Q: The target is a DUF4019 domain-containing protein from Janthinobacterium: MKKIGLLSLAVLLGACDIHFGSFANDWKTADAATDVFHQYAAQGKFSAMYGMGSALMKQQQTEQEFVQAAEQGMQIYGPMKVARQLRAACFPNQVRLLYQTDFQNGKATEKLVWQVRGNKAELISYQVEPGEVDLDSLPDSSCSK

The starting design is a 66-residue minibinder: GFFFFFFEDPDYFFFFFFKKEKGKFKAKAIAKKNGVEKTYEIEDADPKELIRFLERVVREFRRLRQ

Where do they meet?

A: The site spans the target's helical A69, Q72, G73, Q75, I76 and Y77, strand residues G106, K107 and V128 to P130, and loop residues N105, G131 and E132. Structures and outcomes alike are computed predictions, not assay measurements.

Q: The first variant makes F18W and I51E in the binder. Strand residue F18 touches target Q72 and I76, and helical I51 touches target I76, Y77, N105 and G106. What happens?

A: Predicted affinity is far lower, with no reliable placement on the target. Burying a charge against I76 and Y77 is probably costly, though the bulkier tryptophan may contribute.

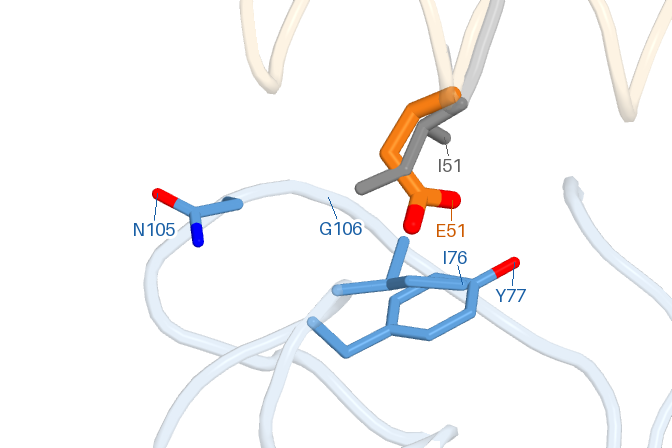
I51E laid onto the earlier pose near target I76, Y77, N105 and G106, with the old side chain gray, the new orange and target residues blue. Here and below, any dashes link polar atoms that lie close in one sampled model; the discussion ignores those that don't recur across predictions.

Q: What about F18Y, I30Y and L50P? Like F18, helical L50 rests against target I76, while strand residue I30 has no steady contact.

A: This falls far behind in the prediction, and its position is uncertain. Proline may break the helix, but either tyrosine could share the blame.

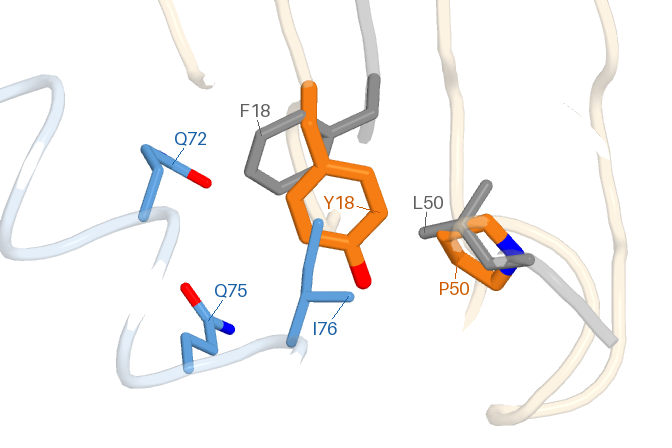
F18Y and L50P with target Q72, Q75 and I76.

Q: And F5Y with R62W? Strand residue F5 touches target Y126 and hydrogen-bonds backbone to backbone with target V128. Helical R62 forms a salt bridge with target E129.

A: Predicted affinity is lower, without a dependable pose. Tryptophan cannot form that salt bridge, though the added hydroxyl might also matter.

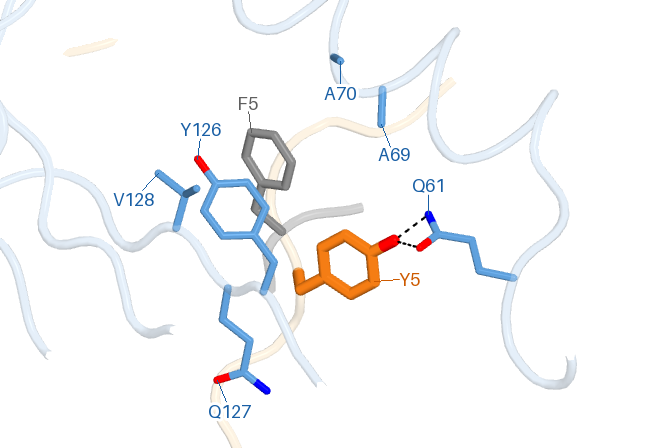
F5Y with target Q61, A69, A70 and Y126 to V128.

Q: Next are P47A, V58W and F61Y, all in the helix. P47 touches target N105, V58 touches target P130, and F61 makes no steady contact.

A: The variant comes out ahead in the prediction and becomes the running best. A47 adds contact with target I76, and W58 covers target E129 and P130. The pose shifts, bringing binder F3 against target Q72, I76 and Y77, while R62 loses its salt bridge. Broader nonpolar contact may explain the gain, but no edit is isolated.

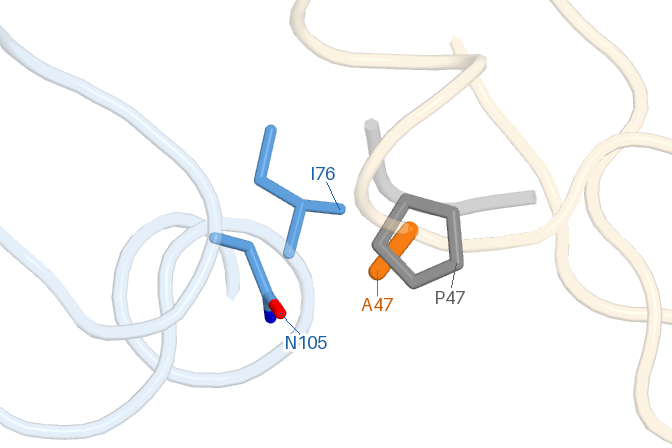
P47A with target I76 and N105.

Q: How do K19Y, I51L and W58R fare? Strand residue K19 has no steady contact, I51 meets target I76, Y77 and N105, and W58 lies on target E129 and P130.

A: Predicted affinity is much lower, and no clear pose emerges. Arginine could pair with E129, but may be a poor substitute for a ring over P130. The other edits cloud the cause.

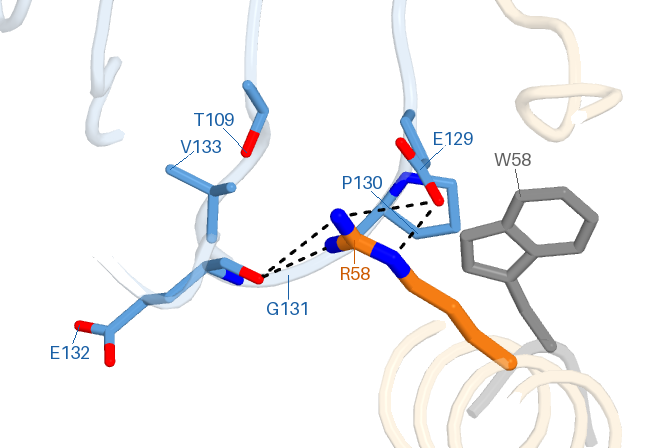
W58R with target T109 and E129 to V133.

Q: What does F25I do alone? This strand residue sits against target Q75 and I76.

A: It lands far behind in the prediction, with no trustworthy placement. Isoleucine is also hydrophobic, so the ring's reach and flat face probably matter against this helix.

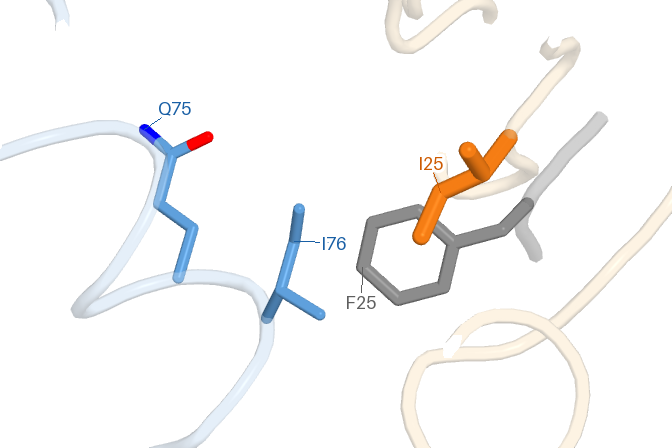
F25I with target Q75 and I76.

Q: And W58Y, swapping the ring over target E129 and P130?

A: Predicted affinity is about the same, so W58 stays. Tyrosine keeps both contacts, suggesting that either ring can cover the proline. Binder E55 gains a hydrogen bond to the backbone of target K107, while F3 leaves target Y77.

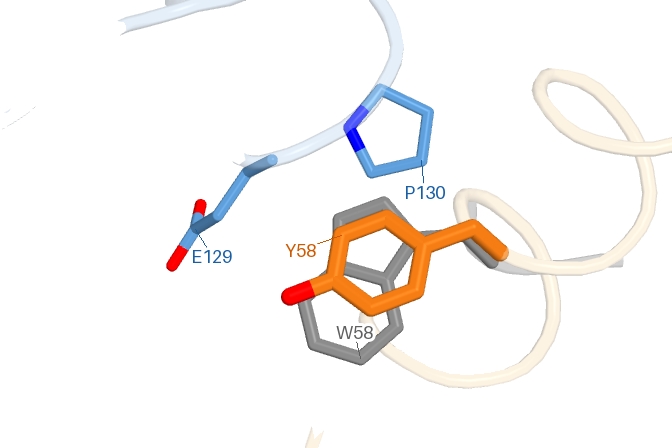
W58Y with target E129 and P130.

Q: What about F18Y, E55R and W58L? F18 touches target Q72 and I76, helical E55 touches target P130 and G131, and W58 covers target E129 and P130.

A: The prediction puts this far behind and cannot place it reliably. An added hydroxyl, a reversed charge near target K107 and a lost ring are all possible causes.

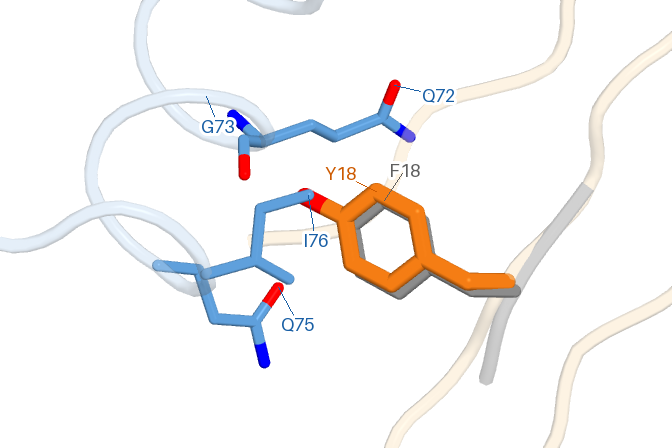
F18Y laid onto the earlier pose near target Q72, G73, Q75 and I76.

Q: Then G1Y with W58H? The terminal G1 only grazes target Q72, and W58 rests on target E129 and P130.

A: Predicted affinity is far lower, leaving the pose unresolved. Histidine's smaller, more polar ring may cover P130 poorly, although G1Y could contribute.

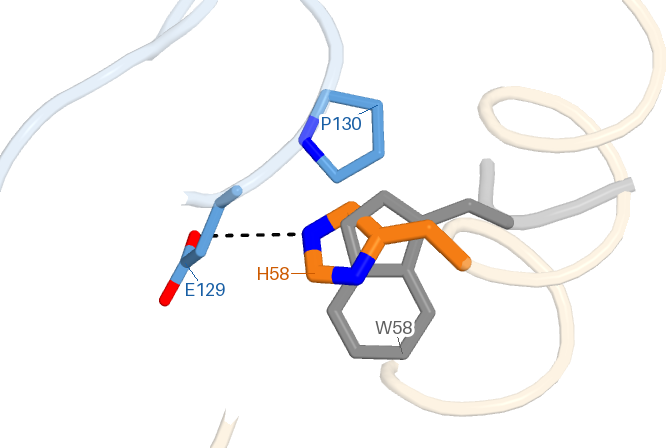
W58H with target E129 and P130.

Q: What does W58L do by itself at that spot on target E129 and P130?

A: It comes out far behind in the prediction, with no settled pose, so this edit could account for the loss with F18Y and E55R. The starting design managed with valine, so the apparent need for a broad ring may belong to the shifted pose.

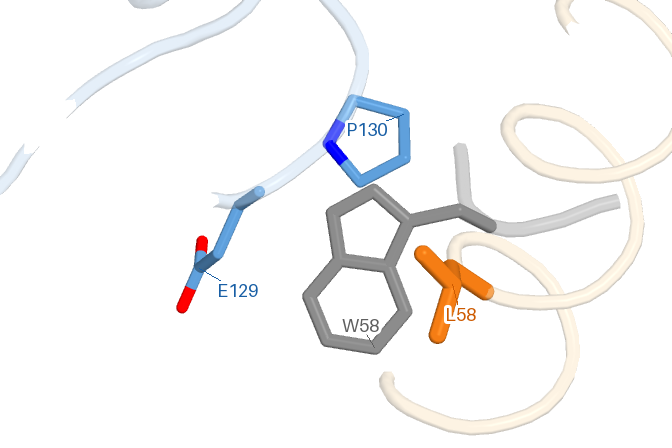
W58L with target E129 and P130.

Q: How about D46T and I51V? Loop residue D46 has no steady contact, while I51 touches target I76, Y77 and N105.

A: Predicted affinity is higher, and both edits join the running best. V51 keeps those contacts and T46 makes none steadily. R62 regains its salt bridge with target E129, while A47 leaves target N105. Valine may let the helix seat better, but threonine could also help from just before the helix.

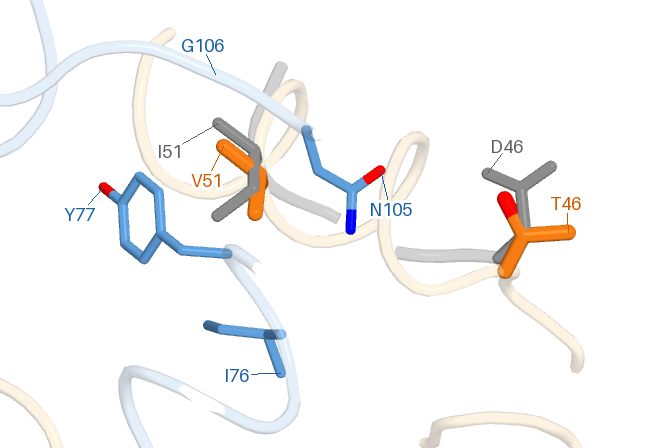
I51V and D46T with target I76, Y77, N105 and G106.

Q: And D9E with E55I? Strand residue D9 makes no steady contact, and E55 now touches target G131.

A: The pair comes out behind in the prediction. E9 stays clear of the target. I55 touches target P130 and G131, but the pose shifts and F3 loses target G73, I76 and Y77. That loss plausibly outweighs the local gain.

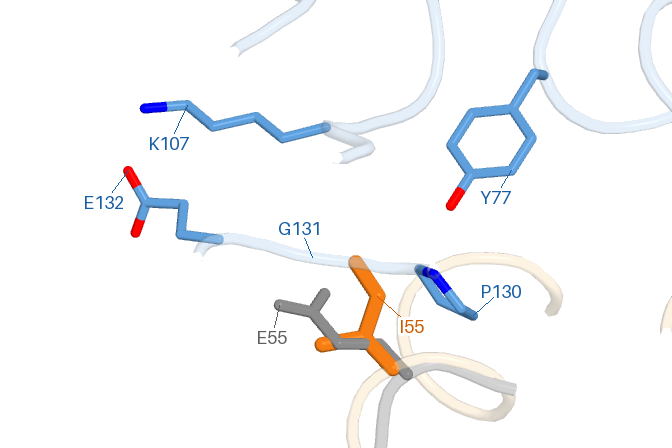
E55I with target Y77, K107 and P130 to E132.

Q: What about F3Y, V51L and L54Y? Strand residue F3 meets target Q72, G73, I76 and Y77, V51 meets target I76, Y77 and N105, and helical L54 meets target P130.

A: Predicted affinity is much lower, and the placement is unreliable. Each edit enlarges an interface side chain, so crowding is plausible, though the culprit is unclear.

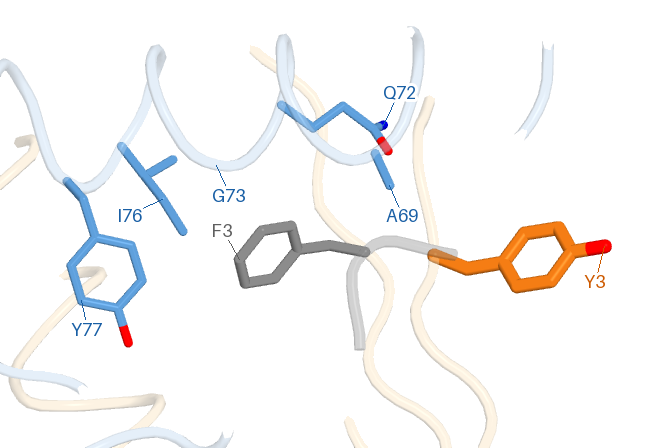
F3Y laid onto the earlier pose near target A69, Q72, G73, I76 and Y77.

Q: What does Y12N do, at a strand position without steady target contact?

A: It moves ahead in the prediction and is carried forward. N12 has no steady contact either, but W58 gains a hydrogen bond to target E129. The effect is presumably indirect.

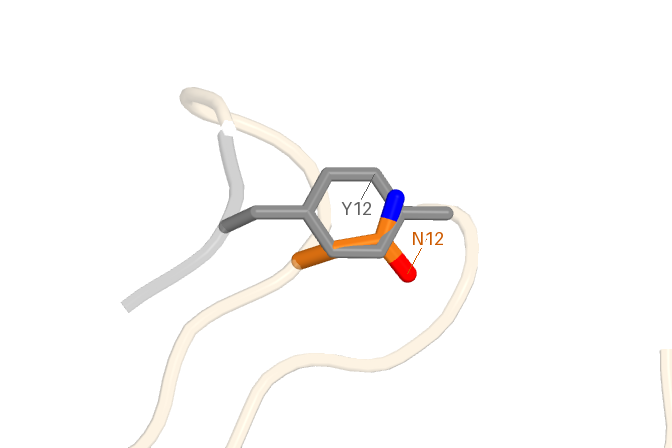
Y12N, with no target residue close enough to draw.

Q: And F2P in a loop with E37S in a strand? Neither old residue steadily touches the target.

A: Predicted affinity is higher, making this the running best. The new residues also lack steady contacts, so the interface does not explain the gain.

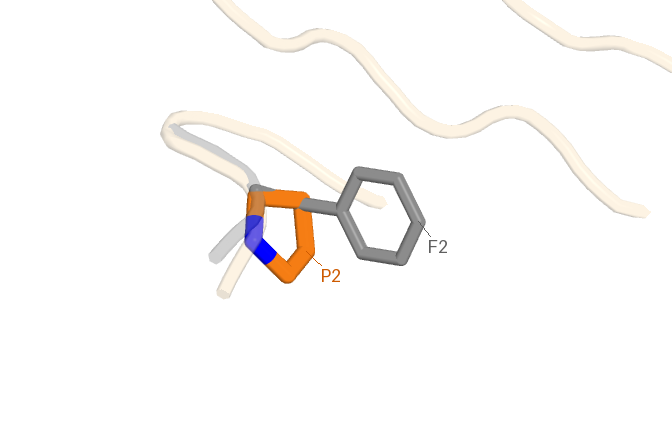
F2P, with no target residue within drawing range.

Q: How do F6R, P10G and F17S fare? These two strand positions and the loop proline have no steady contact in the running best.

A: They come out about level in the prediction and are not kept. None gains a contact, but the pose shifts and binder F4 replaces F3 against target Q72, G73 and I76. One ring seems able to stand in for the other.

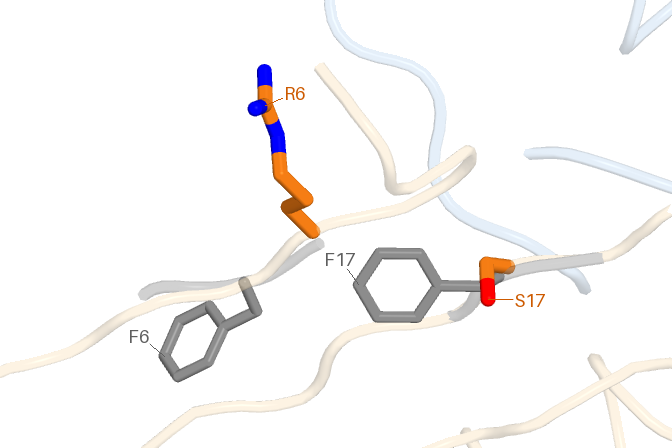
F6R and F17S, with no target residue near enough to show.

Q: What about F15K and I30L, both strand positions without steady contact?

A: Predicted affinity is essentially unchanged, so the running best stands. Both remain off the interface, which probably explains the tolerance.

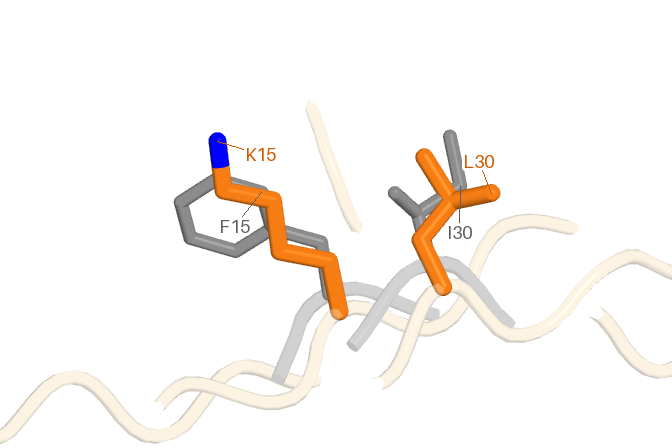
F15K and I30L, with no target residue close enough to draw.

Q: And P10G, R62K and R65G? R62 forms a salt bridge with target E129 and a hydrogen bond to the backbone of target E132. Loop residues P10 and R65 have no steady contact.

A: The prediction is roughly a tie, and the edits are dropped. K62 keeps the salt bridge without the hydrogen bond, suggesting that positive charge suffices. The pose shifts, with F4 again taking over from F3.

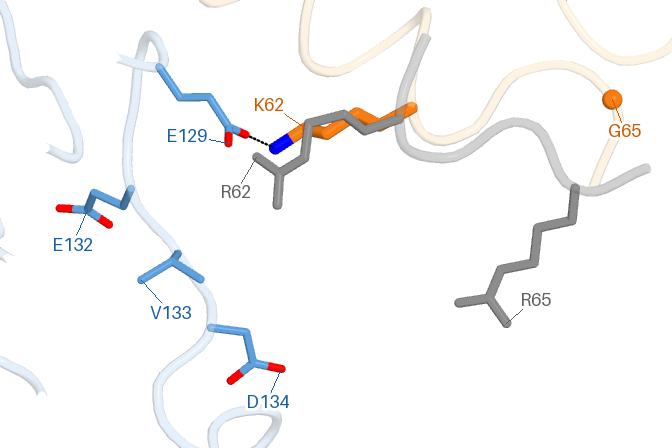
R62K and R65G with target E129, E132, V133 and D134.

Q: What about G1D and helical V57T? Neither position now touches the target steadily.

A: Predicted affinity holds about steady, and neither edit is kept. The polar replacements make no steady contact, so they probably leave the interface undisturbed.

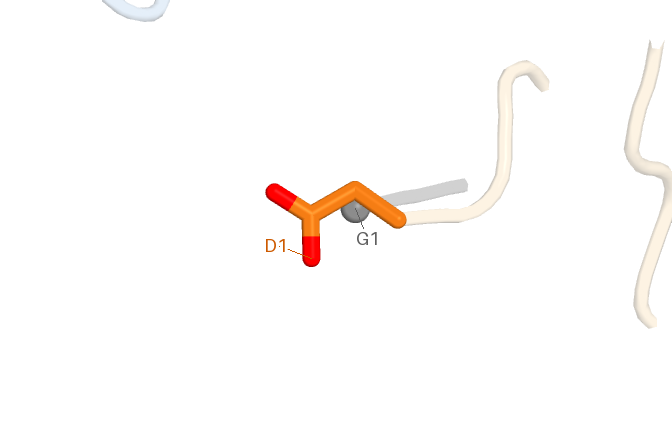
G1D, with no target residue within drawing range.

Q: Which design is best overall?

A: It carries F2P, Y12N, E37S, D46T, P47A, I51V, V58W and F61Y. Its predicted affinity is far higher than the start's, and its interface is confidently modelled: GPFFFFFEDPDNFFFFFFKKEKGKFKAKAIAKKNGVSKTYEIEDATAKELVRFLERVWREYRRLRQ

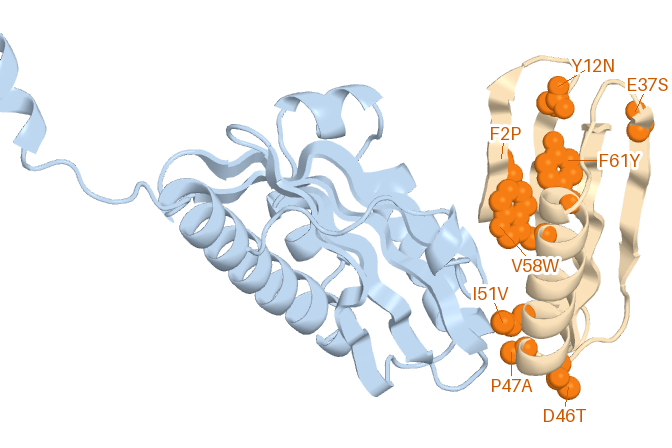
The final complex, with the target pale blue, the binder pale orange and side chains differing from the start as orange spheres.

Q: What does this target want from a binder?

A: The predictions favor nonpolar cover around target I76 and Y77, supplied by binder F3, F18, F25, A47, L50 and V51. The ring at 25 has the most direct support, and valine or isoleucine suits 51.

At target E129 and P130, they favor tryptophan or tyrosine at binder 58, alongside F4 and L54, with arginine or lysine at 62 to pair with E129. Binder E55 adds a hydrogen bond to the backbone of target K107.

They argue against isoleucine at 25 and leucine at 58. Glutamate or leucine at 51, proline at 50, bulkier rings at 3 and 18, and replacing E55 are also suspect, though these appear only alongside other edits.